Researcher: The target is a bacterial protein, or perhaps one domain of one, from the polyketide cyclase/dehydrase family. The starting binder is a nanobody of 113 residues. Both chains are numbered sequentially from their first residue, not by an antibody scheme.
Target: MTKVSVSASMPVRPDQAWATASDLSRFGEWLALHEGWRGDVPSEIKTGTVLTSVISVKGLRNRITWSVTSYDPPNGMTLSGEGKAGVKALLELKLRPDGDGAKGELDVEFTGPGMFGPISAAVGRTLKGDLHKSLEKLAQLVD
Starting nanobody: QVQLVESGGGLVQPGRSLRLSCAASGYTGPIYFMAWYRQAPGKQRELVASILTEGTTDYADSVKGRFTISRDNGKNTVYLQMNSLKPEDTAVYYCNVMFQDYWGQGTQVTVSS

Predicted complex (target, then binder):
Amino acid sequence: MTKVSVSASMPVRPDQAWATASDLSRFGEWLALHEGWRGDVPSEIKTGTVLTSVISVKGLRNRITWSVTSYDPPNGMTLSGEGKAGVKALLELKLRPDGDGAKGELDVEFTGPGMFGPISAAVGRTLKGDLHKSLEKLAQLVD
Amino acid sequence: QVQLVESGGGLVQPGRSLRLSCAASGYTGPIYFMAWYRQAPGKQRELVASILTEGTTDYADSVKGRFTISRDNGKNTVYLQMNSLKPEDTAVYYCNVMFQDYWGQGTQVTVSS
């Protein structure tokens, strides 16, 4: 299992950051692992919404079918996904108040055959770097 | 479409060596993750060894110290050097890339006691 958590300060309150962070059509502007959506993207997100995307980490591309398992605007959302070759993924975005702005947290998990030990650690380091850059881009985008 | 072709198996006596090869074709980008699995009759397929582009490796405890995984990134080819073979190593050996649920025909390794 590979599990990574990153956080960054946002220059706006959670409700303002949420408007950008939860916009699925804008994921490509900031979320480094997101290559693109496949099929229809609904205009309204709620628990139980199903989405398909292609994600990439260090060239490890996978087509993931996501289910929204938690949707709690403006505080966060969780997507649980299943991909090819027994890959499973979890993505959680959280926003909380922090002074005049917000603290954003992005948690990502991957599981799959051979994803443990030194392999998981190496993939995790790459993923952590990618997610940190993603939150930096989101902070710029919402400013 | 991805194709995986394993080769290098055979019938050998205990204590001997074999070198397996697997060529991956149909992949349009770098192959970050490559691995060897094996499956004995009536058993589940098990991970034997894995390797990343930058050389990070991992091994099943049962083969550590005897088997060495390596790769040629320019040819998208992964190898398994199997030394000090034991009857317990008898299986069909498969390669896998990028955690995909796709398998070639494999290559049979038989170690007769």
């Amino acid at each position: 299992m590979t599990k990574v958590s990153v956080s960054a300060s946002m220059p706006v309150r959670p409700d303002q950051a949420w408007a950008t962070a939860s916009d699925l059509s804008r994921f490509g502007e900031w979320l480094a692992l997101h290559e693109g959506w496949r099929g229809d993207v609904p205009s309204e997100i709620k628990t139980g919404t199903v989405l398909t995307s292609v994600i990439s980490v260090k060239g490890l591309r996978n087509r993931i079918t996501w289910s929204v398992t938690s949707y709690d605007p403006p505080n966060g959302m969780t997507l649980s996904g299943e991909g090819k070759a027994g890959v499973k993924a979890l993505l959680e975005l959280k926003l909380r108040p922090d002074g005049d702005g917000a603290k954003g947290e992005l948690d990502v998990e991957f599981t799959g055959p051979g994803m443990f030990g030194p392999i998981s650690a190496a993939v995790g380091r790459t993923l952590k770097g990618d997610l940190h850059k993603s939150l930096e881009k989101l902070a710029q985008l919402v400013d | 479409q991805v194709q995986l072709v394993e080769s290098g198996g055979g019938l050998v006596q205990p204590g001997r060596s074999l070198r397996l090869s697997c060529a991956a074709s149909g992949y349009t980008g770098p192959i970050y993750f490559m691995a060897w699995y094996r499956q004995a009759p009536g058993k589940q397929r098990e991970l034997v060894a894995s390797i990343l582009t930058e050389g990070t490796t991992d091994y099943a405890d049962s083969v550590k110290g005897r088997f060495t995984i390596s790769r040629d990134n320019g040819k998208n080819t992964v190898y398994l050097q199997m030394n000090s073979l034991k009857p317990e190593d008898t299986a069909v050996y498969y390669c896998n890339v990028m955690f995909q649920d796709y398998w070639g025909q494999g290559t049979q390794v038989t170690v007769s006691s």
What does the site look like?

Modeller: It is mostly greasy, with some charge at its edge. The target offers a loop and strand around K58, G59 and L60, a loop at A85, a loop running from P113 to F116, and the start of a helix at P118 and I119. In the starting pose, the binder's CDR1 and CDR2 lie largely against L60, P118 and I119, while CDR3 reaches L60, A85 and the 113–115 loop. Every structure here, and every verdict on binding, comes from computation; nothing has been measured.

Researcher: The first mutation is F33Y, in CDR1. F33 packs against the target's I119, and tyrosine adds a hydroxyl to the same ring. Does it strengthen or weaken the complex?

Modeller: It strengthens it, according to the prediction, and F33Y joins the template. Y33 still packs on I119, while the binder's F99 loses its contact with P113. Nothing in these contacts accounts for the gain.

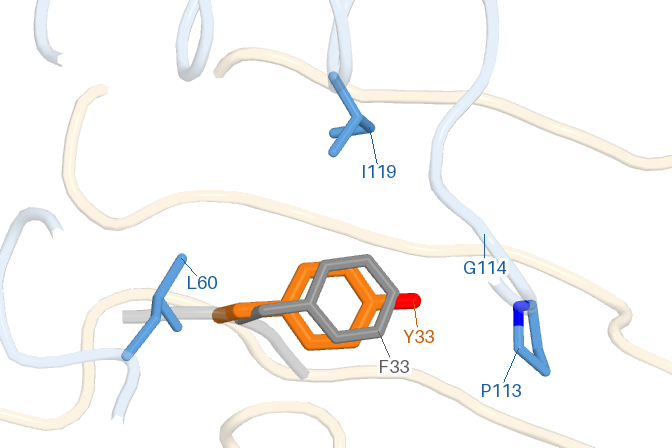
F33Y near the target's L60, P113, G114 and I119, with the old side chain in gray, the new one in orange and the target in blue. Each close-up shows one of several predicted models, with close polar atoms joined by dashes; the text follows the consensus of the predictions, so the two can differ.

Researcher: Next is L52V, in CDR2. L52 also rests on I119, and valine is a shorter greasy side chain. What is the verdict?

Modeller: Detrimental, and by a wide margin in the model, so the template keeps L52. V52 still reaches I119, and the binder's E54 even gains a salt bridge with K58. The likely problem is size: valine fills less space against the isoleucine, and the new salt bridge doesn't make up for it.

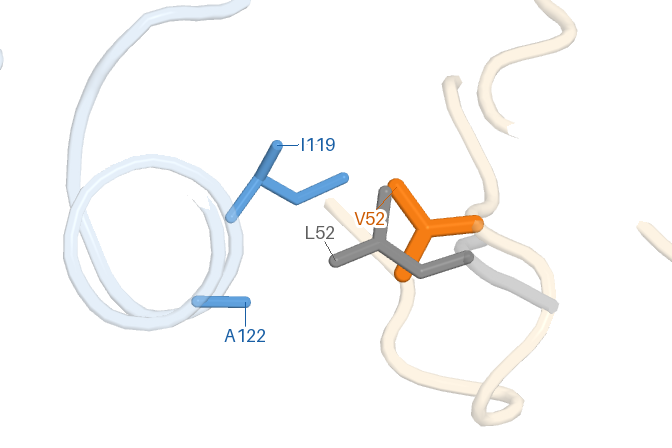
L52V beside the target's I119 and A122.

Researcher: In CDR3, F99Y alters a ring that packs on the target's L60, G114 and M115. What does it do to binding?

Modeller: It leaves predicted binding about unchanged, and the template stays as it is. The side chain of Y99 hydrogen-bonds to the backbone of P113 and packs on P113 and M115, but the contacts with L60 and G114 go. The polar gain and the greasy loss may roughly cancel.

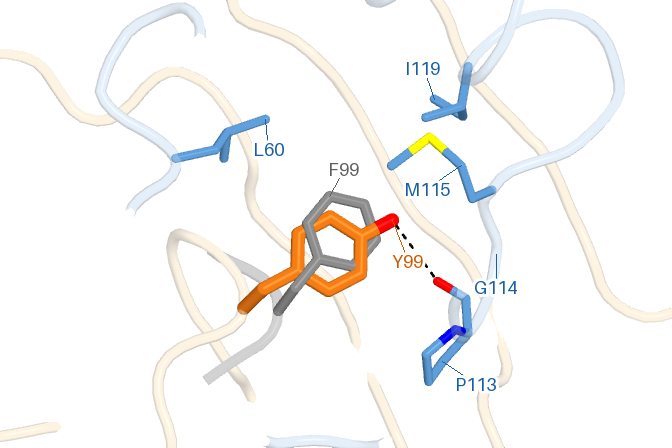
F99Y among the target's L60, P113, G114, M115 and I119.

Researcher: Step four is D101W, also in CDR3. D101 is a small, charged residue packed on A85. I'm deciding whether to order this variant: does it bind better or worse than the template?

Modeller: Far worse, as modelled, so D101 stays. The prediction doesn't settle on a reliable placement for W101, so there are no new contacts to read. A plausible reason is that a large aromatic side chain doesn't suit a spot that holds a small acid.

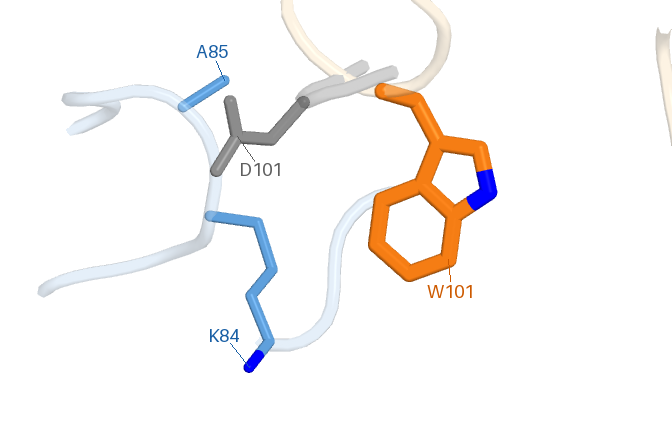
D101W laid onto the earlier design's pose, near the target's K84 and A85.

Researcher: Y32F, in CDR1, removes just a hydroxyl. Y32 packs on K58 and L60. Does the mutation strengthen or weaken the complex?

Modeller: It weakens it severely in the prediction, and the template keeps Y32. F32 has no dependable pose. Since the ring itself is kept, the loss may mean that this position, next to a lysine, needs some polarity.

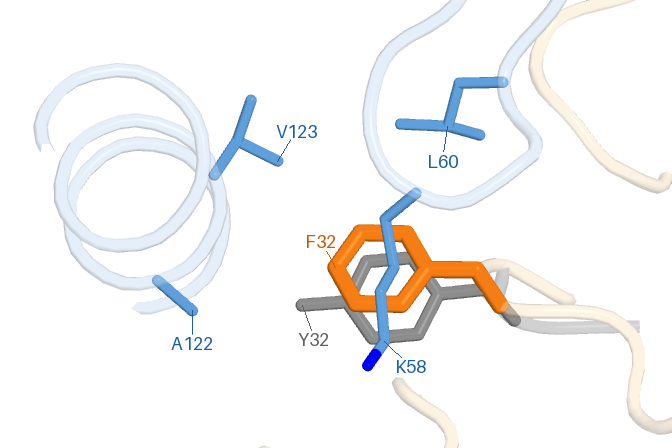
Y32F near the target's K58, L60, A122 and V123.

Researcher: Y27R is in CDR1 too, but Y27 makes no steady contact with the target. What is the verdict?

Modeller: Detrimental, the model suggests, and it isn't carried forward. R27 only grazes G59. Around it, Y32 picks up V123 and T56 picks up I119, while M98 lets go of G59. One possible reason is charge: the arginine arrives right beside K58, which is also positive.

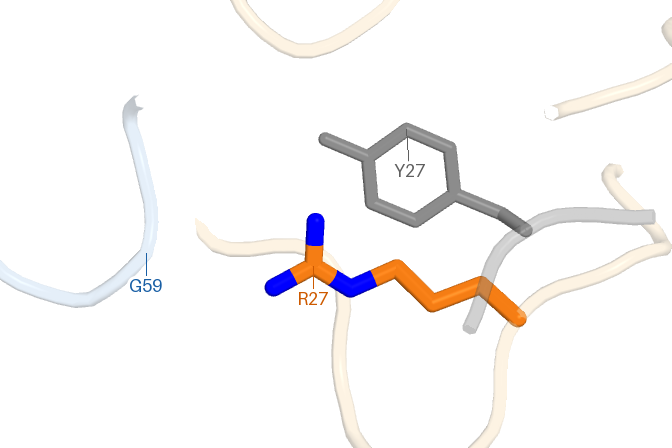
Y27R beside the target's G59.

Researcher: Back to F99, on L60, G114 and M115. F99H keeps a ring, but a smaller and more polar one. What does it do to binding?

Modeller: It impairs predicted binding badly, so F99 stays. The modelled position of H99 can't be trusted. Histidine is probably too polar for a spot lined by leucine and methionine, whereas the larger ring of tyrosine is tolerated there.

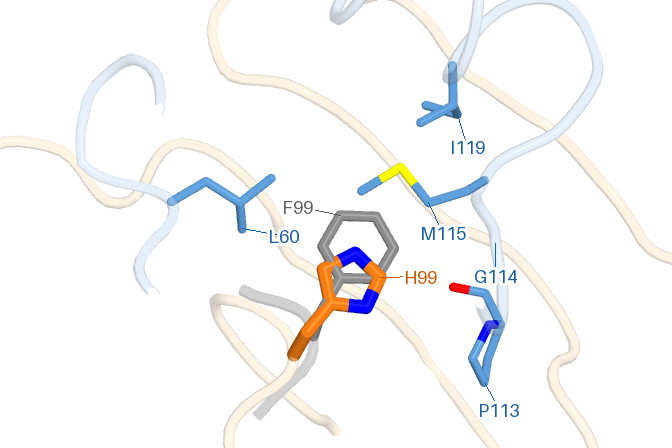
F99H among the target's L60, P113, G114, M115 and I119.

Researcher: L52G strips away the side chain that rests on I119. Would that variant bind better or worse than the template?

Modeller: Much worse, by prediction, and L52 is retained. G52 gets no reliable pose. With no side chain, glycine has nothing to offer the isoleucine, which fits the earlier result with valine.

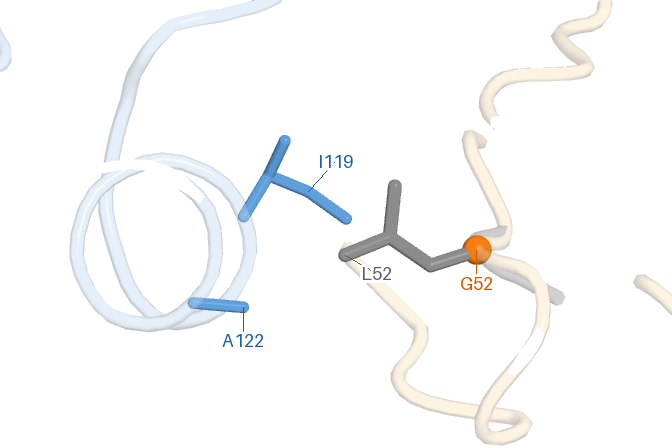
L52G laid onto the earlier design's pose, beside the target's I119 and A122.

Researcher: S50R puts a long, charged side chain in CDR2, where S50 makes only slight contact with I119. Does it strengthen or weaken the complex?

Modeller: It weakens it, and the computed drop is large, so the template is unchanged. The model can't place R50 with confidence. The likely trouble is bulk and charge pushed into a tight, greasy part of the interface.

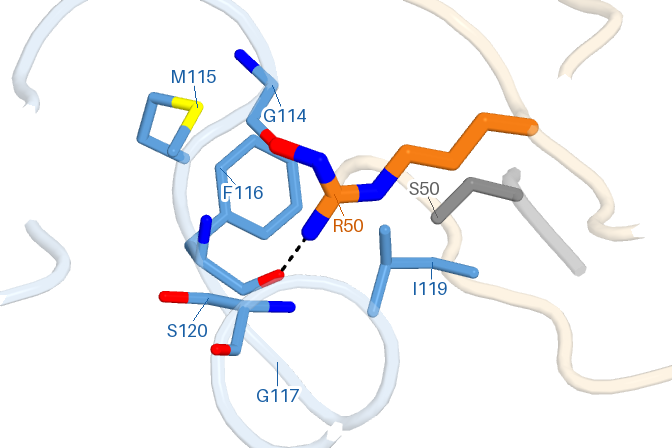
S50R near the target's G114, M115, F116, G117, I119 and S120.

Researcher: Step ten pairs T56I with T57L, both in CDR2. T56 packs on P118, and T57 touches it lightly. What is the verdict on the pair?

Modeller: Beneficial, the prediction says, and both mutations enter the template. I56 still packs on P118, L57 lightly touches P118 and I119, and the binder's Y37 gains P113. Greasier side chains plausibly suit this proline and isoleucine, but the pair can't show which mutation matters more.

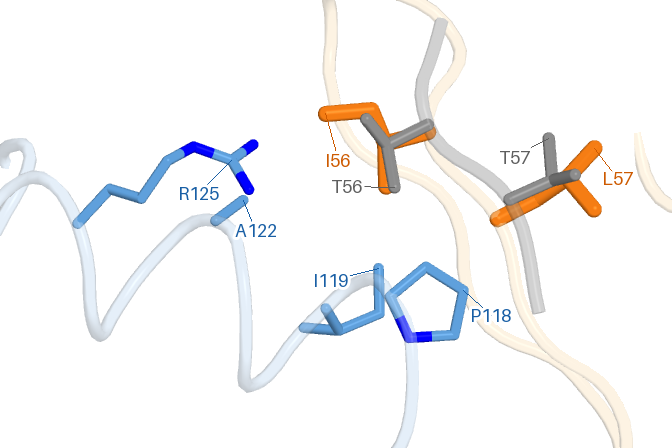
T56I and T57L near the target's P118, I119, A122 and R125.

Researcher: Another pair: Y33I in CDR1 and Q100I in CDR3. Y33 packs on I119, and the side chain of Q100 hydrogen-bonds to the backbone of R61. What do they do to binding together?

Modeller: Together they impair it heavily in the model, and neither is kept. I33 makes only light contact with M115, I119 and V123, and I100 just brushes A85. Y32 gains V123, and F99 trades G114 for N62. Isoleucine can't replace glutamine's hydrogen bond, which probably contributes, but the blame can't be divided between the two.

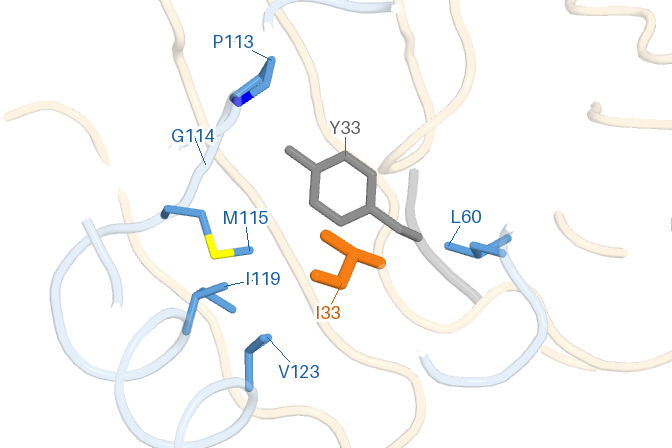
Y33I among the target's L60, P113, G114, M115, I119 and V123.

Researcher: Y33L tests position 33 alone, again replacing the ring on I119. Would it bind better or worse than the template?

Modeller: Worse, by the model's estimate, so Y33 remains. L33 leaves I119 and only skims L60, and F99 loses G114. It seems that a greasy side chain isn't enough here and that the aromatic ring matters.

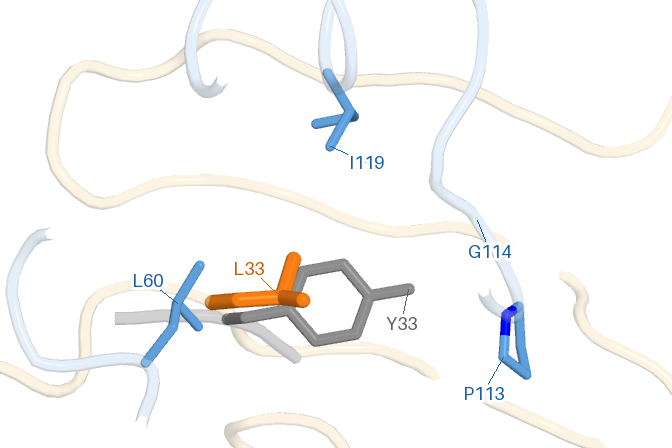
Y33L near the target's L60, P113, G114 and I119.

Researcher: L52V comes up again, now with I56 and L57 as neighbors. L52 still packs on I119. Does the mutation strengthen or weaken the complex this time?

Modeller: It weakens it, with another large predicted loss, and L52 stays. This time V52 doesn't even get a trustworthy pose. The greasier neighbors don't appear to compensate for the shorter side chain.

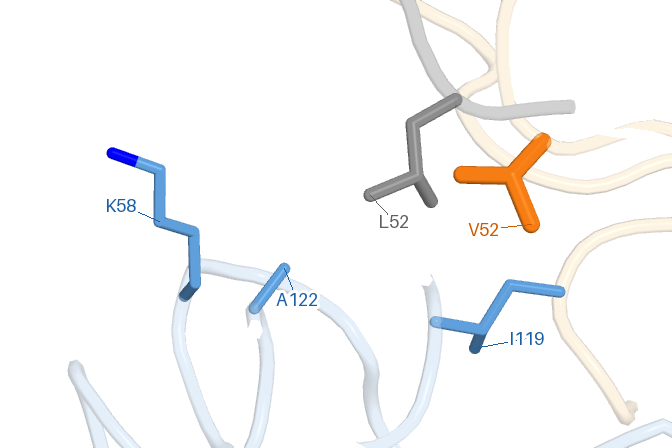
L52V beside the target's K58, I119 and A122.

Researcher: Y32E replaces a CDR1 ring with an acid. In the current template, Y32 packs on L60. What is the verdict?

Modeller: Beneficial, as predicted, and E32 goes into the template. It packs on K58 and L60 and forms a salt bridge with K58. Opposite charges offer a simple explanation, and one that agrees with the poor showing of phenylalanine here.

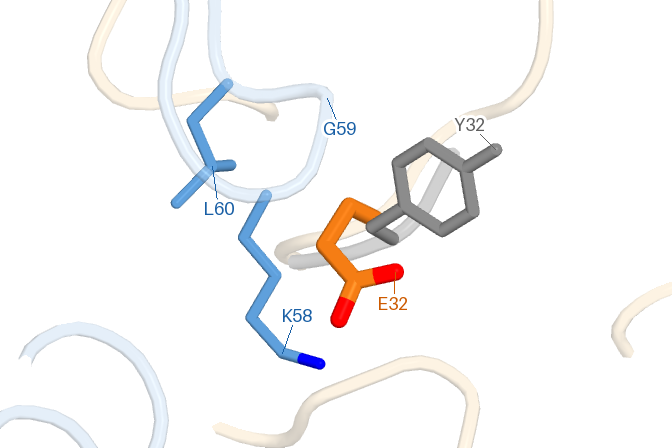
Y32E near the target's K58, G59 and L60.

Researcher: D58N, in CDR2, swaps an acid for a neutral amide of almost the same size. D58 packs on P118. What does the mutation do to binding?

Modeller: It enhances predicted binding, and N58 is carried forward. Its side chain hydrogen-bonds to the backbone of G114 and F116, and it packs on F116 and I119. L47 also gains G114, and I56 gains I119 and A122. The neutral amide probably suits this backbone better than a charged acid does.

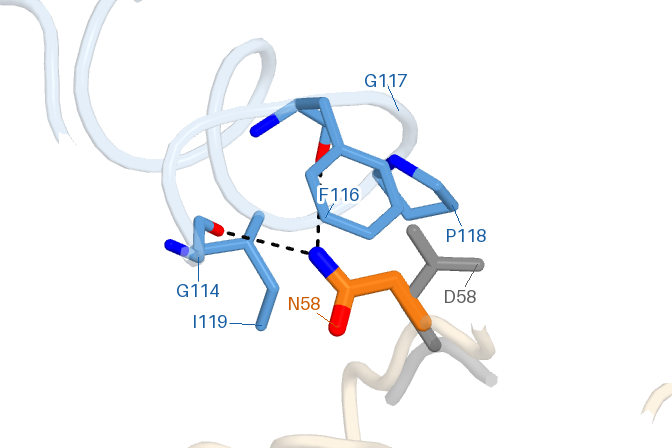
D58N near the target's G114, F116, G117, P118 and I119.

Researcher: L52H and D101W come together. L52 packs on K58 and I119. D101 packs on K84, and its side chain hydrogen-bonds to the backbone of A85. Would this double variant bind better or worse than the template?

Modeller: Far worse, the prediction indicates, so both original residues stay. Neither H52 nor W101 has a pose worth reading. Histidine is more polar than leucine, and tryptophan lacks aspartate's charge, so either could hurt. The pair doesn't separate them, though D101W also fails alone on the earlier template.

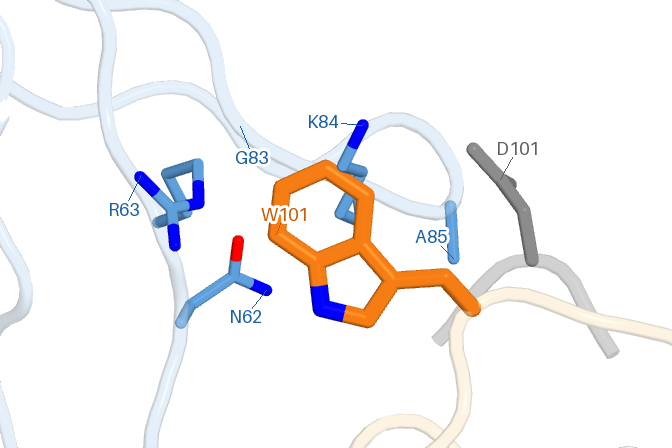
D101W laid onto the earlier design's pose, near the target's N62, R63, G83, K84 and A85.

Researcher: L57I and N58M are both in CDR2. L57 lightly touches P118 and I119, while N58 holds the backbone of G114 and F116 and packs on F116 and I119. Do they strengthen or weaken the complex?

Modeller: They weaken it greatly in the model, and the template is unchanged. M58 packs on F116 and P118, and I57 only grazes P118. D101 gains A85, but L47 loses G114 and I56 loses I119 and A122. Methionine can't make asparagine's side-chain hydrogen bonds, a likely part of the loss, though the two mutations aren't tested apart.

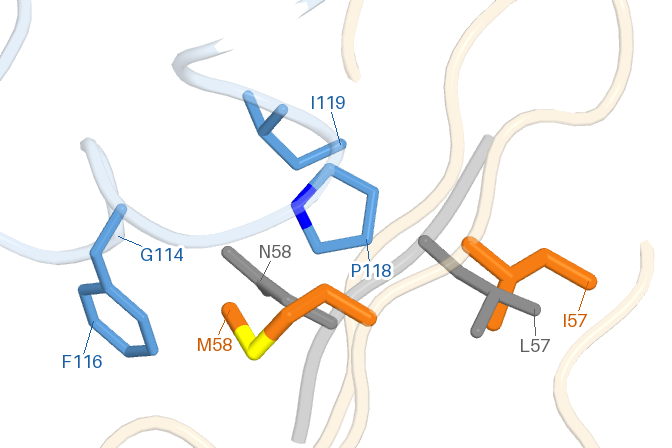
L57I and N58M near the target's G114, F116, P118 and I119.

Researcher: Which design is the best overall?

Modeller: The template from the D58N step, which carries Y32E, F33Y, T56I, T57L and D58N. It is predicted to bind far better than the start, with a confidently modelled interface.
Best design: QVQLVESGGGLVQPGRSLRLSCAASGYTGPIEYMAWYRQAPGKQRELVASILTEGILNYADSVKGRFTISRDNGKNTVYLQMNSLKPEDTAVYYCNVMFQDYWGQGTQVTVSS

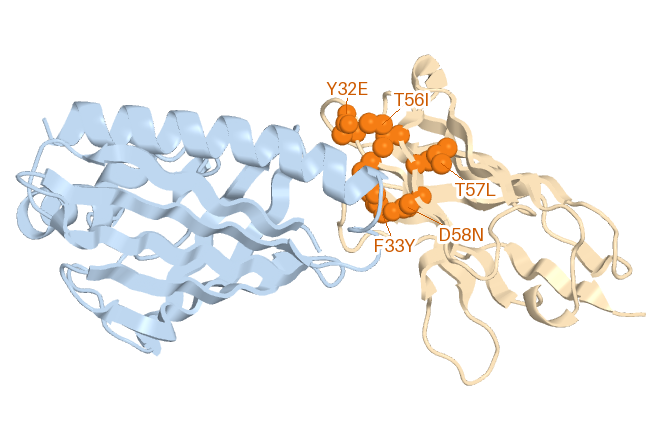
The whole complex, with the target in pale blue, the binder in pale orange and the side chains that differ from the start as orange spheres.

Researcher: So what does this target want from a binder?

Modeller: The predictions favor a greasy center with well-placed polar groups around it. At position 52, keep leucine against I119: valine fails twice and glycine once. At 33, keep an aromatic ring, with tyrosine ahead of phenylalanine and leucine behind. At 99, phenylalanine and tyrosine are about equal, but histidine is a poor choice.

Around that center, charge and hydrogen bonding matter. An acid at 32 suits K58, and E54 also forms a salt bridge with that lysine in the final model. At 58, asparagine does better than aspartate. Keep D101, which reaches K84 and the backbone of A85, and avoid tryptophan there. Q100 looks worth keeping for its hydrogen bond to R61, but its replacement is tested only alongside Y33I. Isoleucine at 56 and leucine at 57 help as a pair, with their separate shares unknown.

Finally, avoid arginine at 50, where the space seems tight, and at 27, near K58. All of this is what the models favor, and whether any of these designs really binds is still unknown.